# Fitting a Nanobody to a Bacterial FAD-Binding Protein

A tryptophan sits in a surface loop, with phenylalanines nearby and charged residues elsewhere in the site. What should a binder offer such a surface? Our target is a bacterial FAD-binding FR-type domain-containing protein, and our binder is a nanobody. Every structure and outcome here is a model's prediction, plausible but untested by experiment.

Target sequence: MPTLKVHNIVFLHDDLFELQLEKGGLSFEPGACMALFNGDGDSRPYSISAGTKEDQLRFLIRRVPNGRVSHWLSLRNPGDQVQASDPFGWFRPGRSTPNGERCVFIATGTGIAPFLSYLRSNPAQPPEMCLYGVRHQEDAFALEELECLSGFRLAVSKTAGHDHFHGRVTGLLEQVPLVGSIHYYLCGLDTMIDETSQWLEARGIDYTYIHREIFFYEDEQN

Starting nanobody: QVQLVESGGGLVQAGGSLRLSCAASGFTSNFEGANWFRRAPGKEREFVAAILEEYGYSFYTDSVQGRFTISRDHAKNTVSLQMNSLRPEDTAVYYCAALFRFGGPDYRYWGQGTRVTVSA

The two are predicted to dock like this:
Amino acid sequence: MPTLKVHNIVFLHDDLFELQLEKGGLSFEPGACMALFNGDGDSRPYSISAGTKEDQLRFLIRRVPNGRVSHWLSLRNPGDQVQASDPFGWFRPGRSTPNGERCVFIATGTGIAPFLSYLRSNPAQPPEMCLYGVRHQEDAFALEELECLSGFRLAVSKTAGHDHFHGRVTGLLEQVPLVGSIHYYLCGLDTMIDETSQWLEARGIDYTYIHREIFFYEDEQN
Amino acid sequence: QVQLVESGGGLVQAGGSLRLSCAASGFTSNFEGANWFRRAPGKEREFVAAILEEYGYSFYTDSVQGRFTISRDHAKNTVSLQMNSLRPEDTAVYYCAALFRFGGPDYRYWGQGTRVTVSA
Repeated sequence: MPTLKVHNIVFLHDDLFELQLEKGGLSFEPGACMALFNGDGDSRPYSISAGTKEDQLRFLIRRVPNGRVSHWLSLRNPGDQVQASDPFGWFRPGRSTPNGERCVFIATGTGIAPFLSYLRSNPAQPPEMCLYGVRHQEDAFALEELECLSGFRLAVSKTAGHDHFHGRVTGLLEQVPLVGSIHYYLCGLDTMIDETSQWLEARGIDYTYIHREIFFYEDEQN
Repeated sequence: QVQLVESGGGLVQAGGSLRLSCAASGFTSNFEGANWFRRAPGKEREFVAAILEEYGYSFYTDSVQGRFTISRDHAKNTVSLQMNSLRPEDTAVYYCAALFRFGGPDYRYWGQGTRVTVSA
């Protein structure tokens, strides 16, 4: 298993950070995860948020109180070493866009990570829509970058404000195009994934066009 | 049609053990990967364990690391979760999920789950 040097740790605020690791000659497709290990051999899978052509890896991490991995990762410094797995997983947002695939991205919290990896890898082939739900606006990763997408909408559930929908991201589903050839990619809270999947299927979308990240997402908040 | 059925839940005292099983049918090939999730009363579902046998990885949430073991029986086409040293905090409905096509559409099947209750 590779050992990767920490380039930087950038905190959005106390509990949310981006971990930047050297790429170590690894290659991956957007949507891939890597297991990151603490000093005791515990590991957690995290989605890569970096574009495939970047010269480093990026991971969006929520620090969990008393977490064995996320807390340890939050205490790393530039130059420290982190043991990691090879890239793995089967979630591949936008995989068929070179073949004319139309897609919609729906994310909550750190679940935006695989979609950021896609967007940073394929800037000329944006999704038709990207819906991003967070509890507070300051919890949104890469908001300035995402707002450049013509189909981007932010939902903020715990605070009202300008330039976003007040509510859960599922409150925006009436705006989602319902076309049988569109692929829908969902990553984040299980309740968002379930509600969105049920909403789409009830409206005639074939469940095989609804792609869900099922191997990794942890949500410590309700 | 793919079906997942969880079993093996029950009532157990703290410090005890249970083995959950997830039986899959309707596959023409093996799982690509499998997960266990749980939902405690009043909580969102949380990840518990995953097995990615093709890659040789098993992963666990922090609170179960070293106590739970996920495994696959290819002959029976089942996924199991061995739960040792159970604590009251492990009380939840446990759900199995599977992905059976690498790089294609993902399937997540949420049966009714299997209830685990750990008494103090």

Numbering runs sequentially along each chain, without an antibody scheme. The tryptophan is target W90, which forms an aromatic patch with F88 and F215. The nanobody's CDR2 loop covers this patch, while CDR3 reaches toward target Y207 and I214. Each round mutates the working design, our best nanobody so far.

## Round 1: L52N

Consider L52N, in CDR2. Does it raise, lower, or preserve predicted binding?

Result: It lowers it. The leucine rests against target F88, W90 and F215, whereas the asparagine variant has no reliably modelled placement. A polar amide probably gains too little among those rings to repay its loss of water. We keep L52.

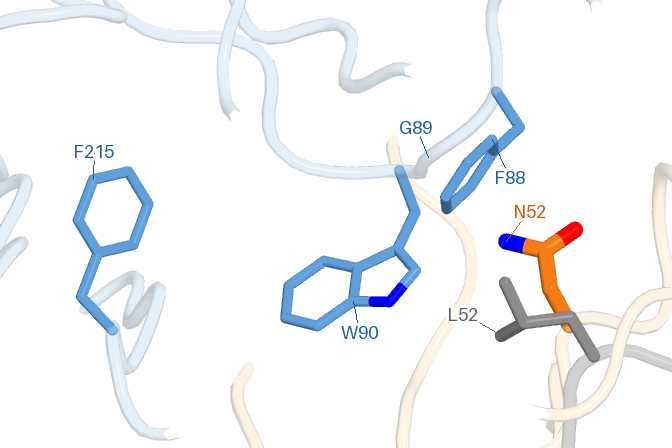
L52N beside target F88, W90 and F215, with the old side chain gray, the new one orange and target residues blue. Throughout, dashed lines are the polar contacts of just the one model drawn; a bond that most other predictions lack is treated as absent in the text.

## Round 2: L99D

How is binding affected by L99D, in CDR3?

Result: Positively, the model predicts. Leucine touches target W90, I214 and F215, while aspartate keeps only I214. Elsewhere, binder A50 reaches target Y217 and binder F59 gains target S43 and R44, although other contacts with the aromatic patch disappear. The acid forms no salt bridge with the target, and the contacts do not clearly explain the gain. L99D enters the working design.

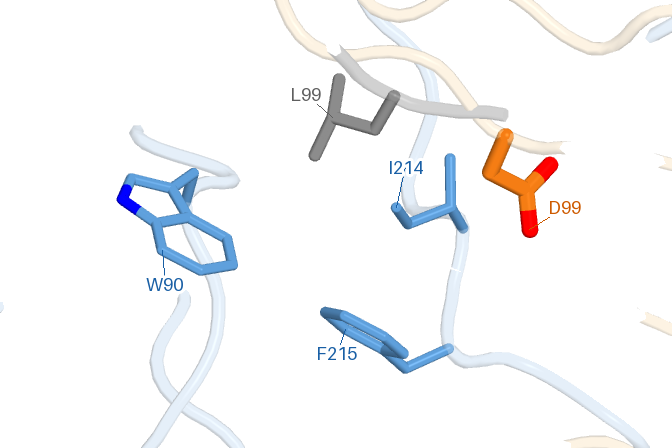
L99D with target W90, I214 and F215.

## Round 3: R101V and P105H

If R101V and P105H were made in CDR3, would binding suffer?

Result: Yes, predicted binding would suffer. Valine touches target W90, as arginine does. Histidine keeps proline's contact with target T208, adds a hydrogen bond to its backbone and reaches target H211. However, binder A50 and F59 both lose target Y217, which may offset those gains. We cannot blame either mutation alone, and we drop the pair.

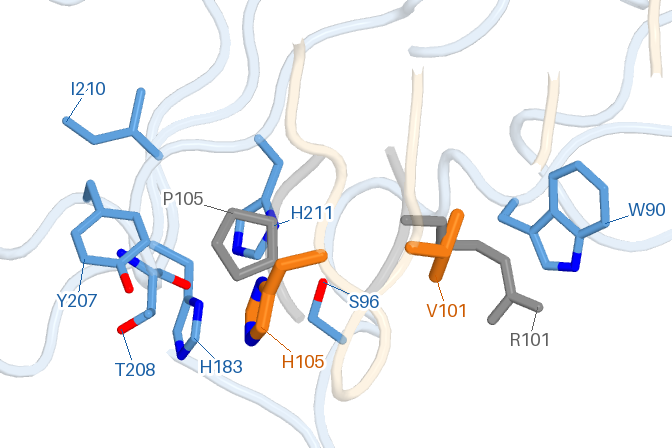
R101V and P105H with target W90, T208 and H211.

## Round 4: Y57K and P105A

Consider Y57K in CDR2 with P105A in CDR3. Does binding rise, fall, or hold?

Result: It is predicted to fall. In the working design, Y57 lies against target S85 and F88, and P105 against target T208. The variant finds no dependable fit. Losing tyrosine's flat ring or proline's rigidity could be responsible. Neither mutation is kept.

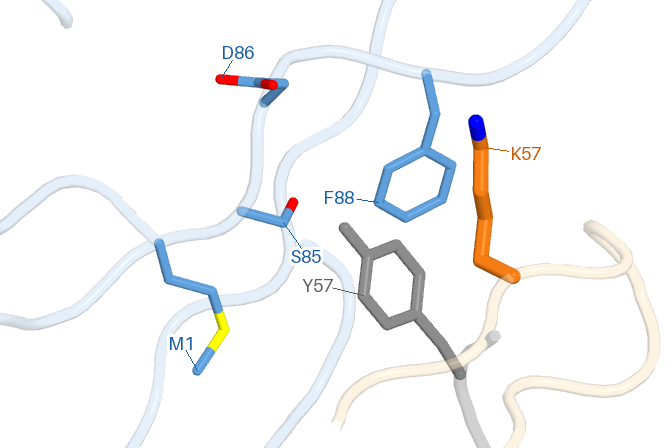
Y57K near target M1, S85, D86 and F88.

## Round 5: Y55F and F59L

How does binding respond to Y55F and F59L, both in CDR2?

Result: Very negatively, in the prediction. Binder Y55 touches target F88 and W90 and hydrogen-bonds to the backbone of G89. Binder F59 spans target A35, S43, R44, P45 and Y217. With tyrosine's hydroxyl removed and phenylalanine reduced to leucine, no convincing complex emerges. Leucine may be unable to cover so broad a surface, though the pair does not isolate that effect. The working design stands.

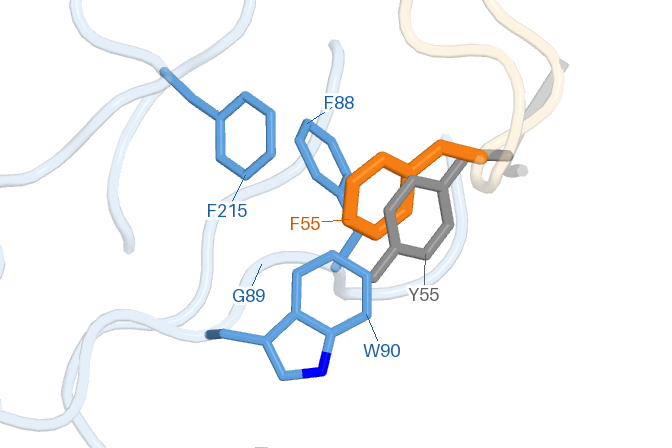
Y55F, overlaid on the earlier design's pose, with target F88, G89, W90 and F215.

## Round 6: Y55E and R101V

Would binding suffer if we made Y55E in CDR2 and R101V in CDR3?

Result: Yes, predicted binding would suffer badly. Both original residues touch target W90, and the model cannot place the variant with any certainty. Glutamate is plausibly a poor substitute for a ring lying against target F88 and W90, but valine's share is unknown. We discard both.

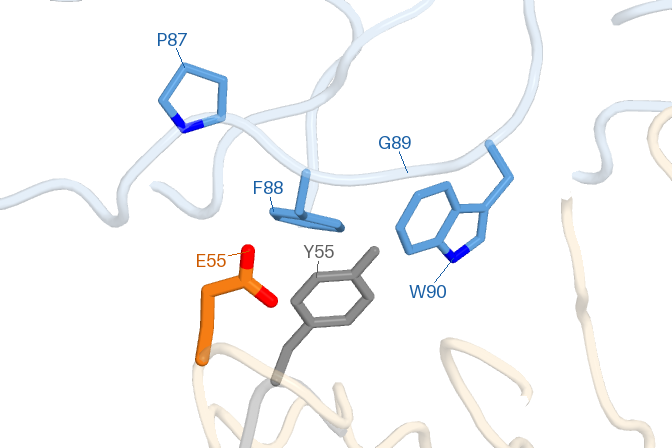
Y55E beside target P87, F88, G89 and W90.

## Round 7: R101V and P105D

Take R101V with P105D, both in CDR3. Do they raise, lower, or preserve predicted binding?

Result: They lower it sharply. Arginine meets target W90 and proline meets target T208, but the variant yields no trustworthy arrangement to compare. Aspartate might loosen the loop or bring an unwelcome charge toward target D194. The working design is unchanged.

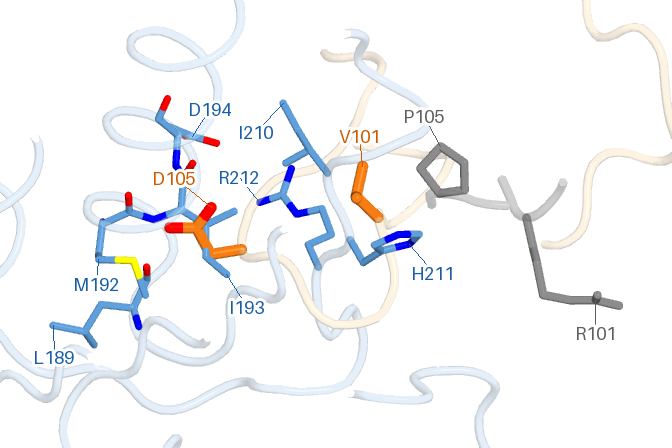
R101V and P105D, overlaid on the earlier design's pose, with target D194, I210, H211 and R212.

## Round 8: F59M and Y107F

How is binding affected by F59M in CDR2 and Y107F in CDR3?

Result: Negatively, by a wide predicted margin. Binder F59 covers the surface around target P45, and binder Y107 leans on target Y207. The variant's position is too uncertain to read. As in round 5, a steep drop accompanies removal of the ring at 59, suggesting that hydrophobicity alone is insufficient there. The lost hydroxyl at 107 may also matter. We keep neither mutation.

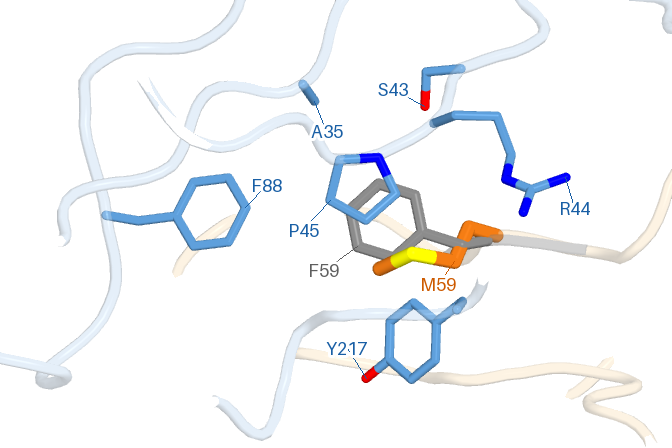
F59M, overlaid on the earlier design's pose, with target A35, R44, P45 and Y217.

## Round 9: Y55F and P105F

If Y55F in CDR2 were paired with P105F in CDR3, would binding suffer?

Result: No, it is expected to hold about steady. Binder F55 stays against target F88 and W90, and touches G89 without the hydrogen bond. The nanobody shifts, and its position 105 trades target T208 for F216. Binder D106 gains a salt bridge to target R212, while binder R45 loses one to target D194.

The hydroxyl at 55 thus looks dispensable, pointing to F59L as the trouble in round 5, unless P105F compensates here. With no clear gain, the working design stays.

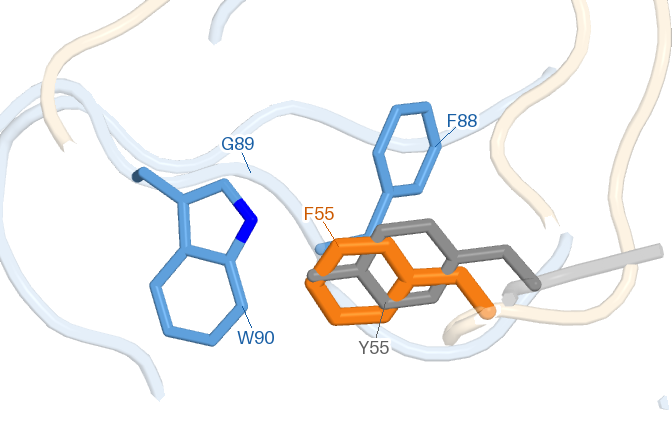
Y55F with target F88, G89 and W90.

## Round 10: G33A and R101V

Consider G33A in CDR1 with R101V in CDR3. Does the pair raise, lower, or preserve predicted binding?

Result: It raises it greatly. Neither glycine nor alanine at 33 makes lasting contact with the target. The nanobody repositions, with residue 101 moving from target W90 to F216 and binder F59 regaining target F88.

Because R101V also appears in three losing pairs, we might suspect that alanine helps by stiffening CDR1. However, G33A is not tested alone, and the contacts do not explain so large a gain. Both mutations join the working design.

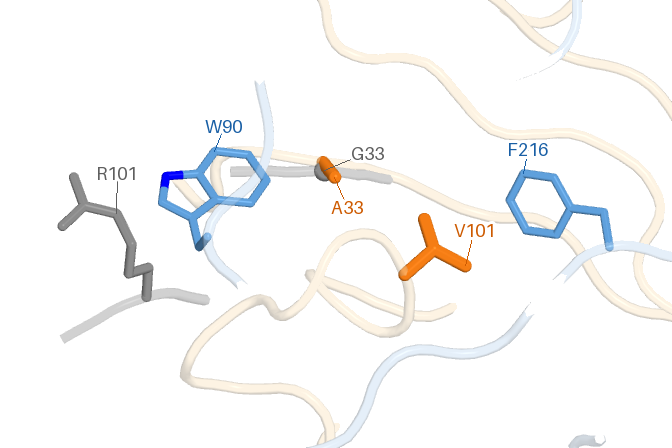
G33A and R101V with target W90 and F216, the old binder overlaid on the new pose.

## Round 11: E32K and Y57I

How is binding affected by E32K in CDR1 and Y57I in CDR2?

Result: Negatively, according to the model. Lysine touches target W90 just as glutamate does. Isoleucine keeps tyrosine's contact with target F88 but loses S85, and the nanobody shifts. Either the reversed charge or the shorter reach could account for the decline. We retain E32 and Y57.

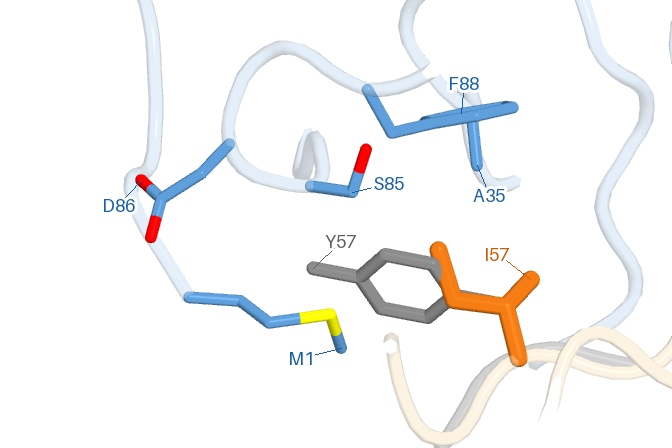
Y57I near target M1, S85, D86 and F88.

## Round 12: P105H and D106L

If P105H and D106L were made in CDR3, would binding suffer?

Result: No, predicted binding would actually improve a great deal. In the working design, neither P105 nor D106 consistently touches the target. After mutation, the nanobody resettles with histidine against target Y207 and T208, and leucine against target W90 and I214. The backbone of binder Y60 also gains a hydrogen bond to target R44.

Leucine plausibly suits that nonpolar surface better than an acid does, while histidine offers the target's tyrosine a ring. The credit belongs to the pair, and we carry both forward.

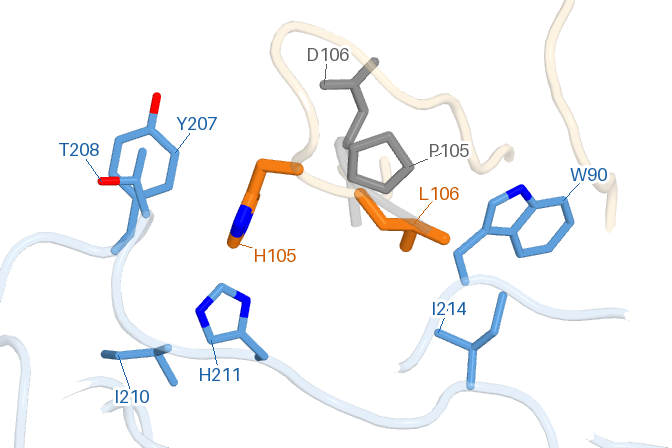
P105H and D106L with target W90, Y207, T208 and I214.

## Round 13: Y57W and Y107I

Consider Y57W in CDR2 with Y107I in CDR3. Does binding strengthen, weaken, or hold?

Result: It is predicted to weaken. Tryptophan keeps target S85 and exchanges M1 for F88. Isoleucine still touches target Y207, but cannot offer tyrosine's aromatic face. That loss, or the extra bulk at 57, may be the cost. Both tyrosines stay.

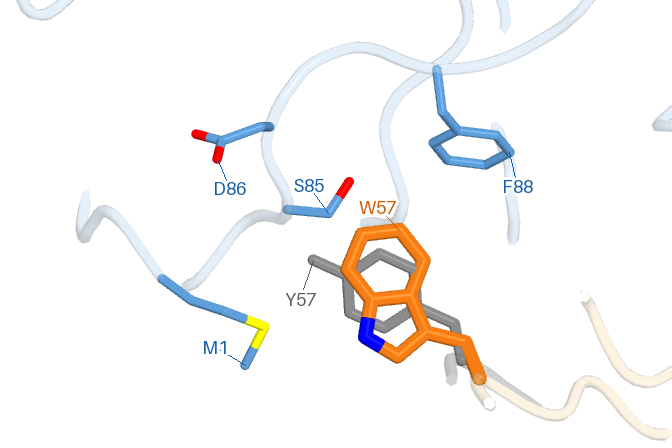
Y57W beside target M1, S85, D86 and F88.

## Round 14: H105S

How is binding affected by H105S, in CDR3?

Result: Negatively, the model says. Serine hydrogen-bonds to target H211 but gives up histidine's contacts with target Y207 and T208, and binder F59 loses target F88. This single mutation suggests that covering those helical residues is worth more than the new hydrogen bond. We keep H105.

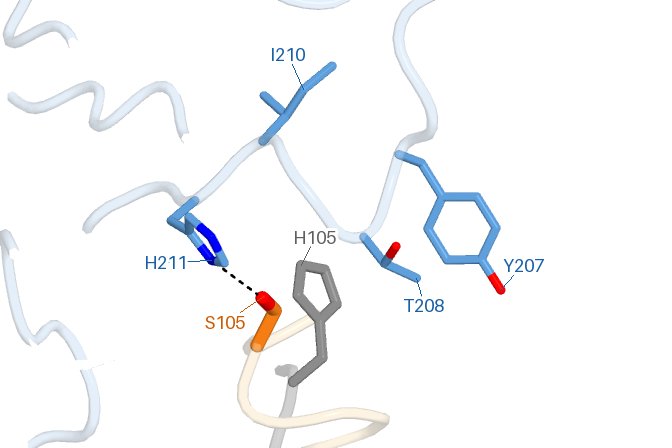
H105S with target Y207, T208, I210 and H211.

## What does this target want?

The best design comes from round 12 and carries G33A, L99D, R101V, P105H and D106L. It is predicted to bind far better than the starting nanobody, with a well-defined modelled interface.

Final nanobody: QVQLVESGGGLVQAGGSLRLSCAASGFTSNFEAANWFRRAPGKEREFVAAILEEYGYSFYTDSVQGRFTISRDHAKNTVSLQMNSLRPEDTAVYYCAADFVFGGHLYRYWGQGTRVTVSA

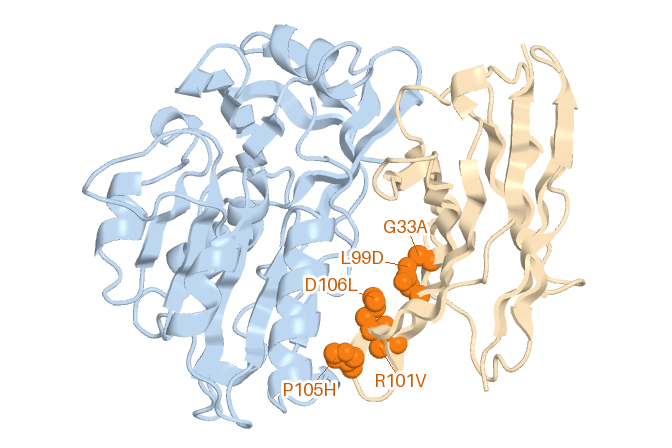
The whole final complex, with the target pale blue, the binder pale orange and side chains that differ from the start as orange spheres.

In CDR2, the predictions favor nonpolar and aromatic side chains: L52 against target F88 and F215, a ring at 55 against target F88, Y57 beside target S85, and F59 across the surface around target P45. Framework charges complete the fit, with binder R45 pairing with target D194, and binder D62 with target R44.

In CDR3, they favor aspartate over leucine at 99, beside target I214. They also favor V101 and L106 against target W90, and H105 and Y107 against target Y207. Context matters, since V101 improves the design only alongside A33, and H105 displaces proline only alongside L106.

The predictions argue against asparagine at 52 and serine at 105. More tentatively, because these mutations come in pairs, they argue against acids at 55 or 105, replacing the tyrosines at 57 and 107, and giving up the aromatic ring at 59.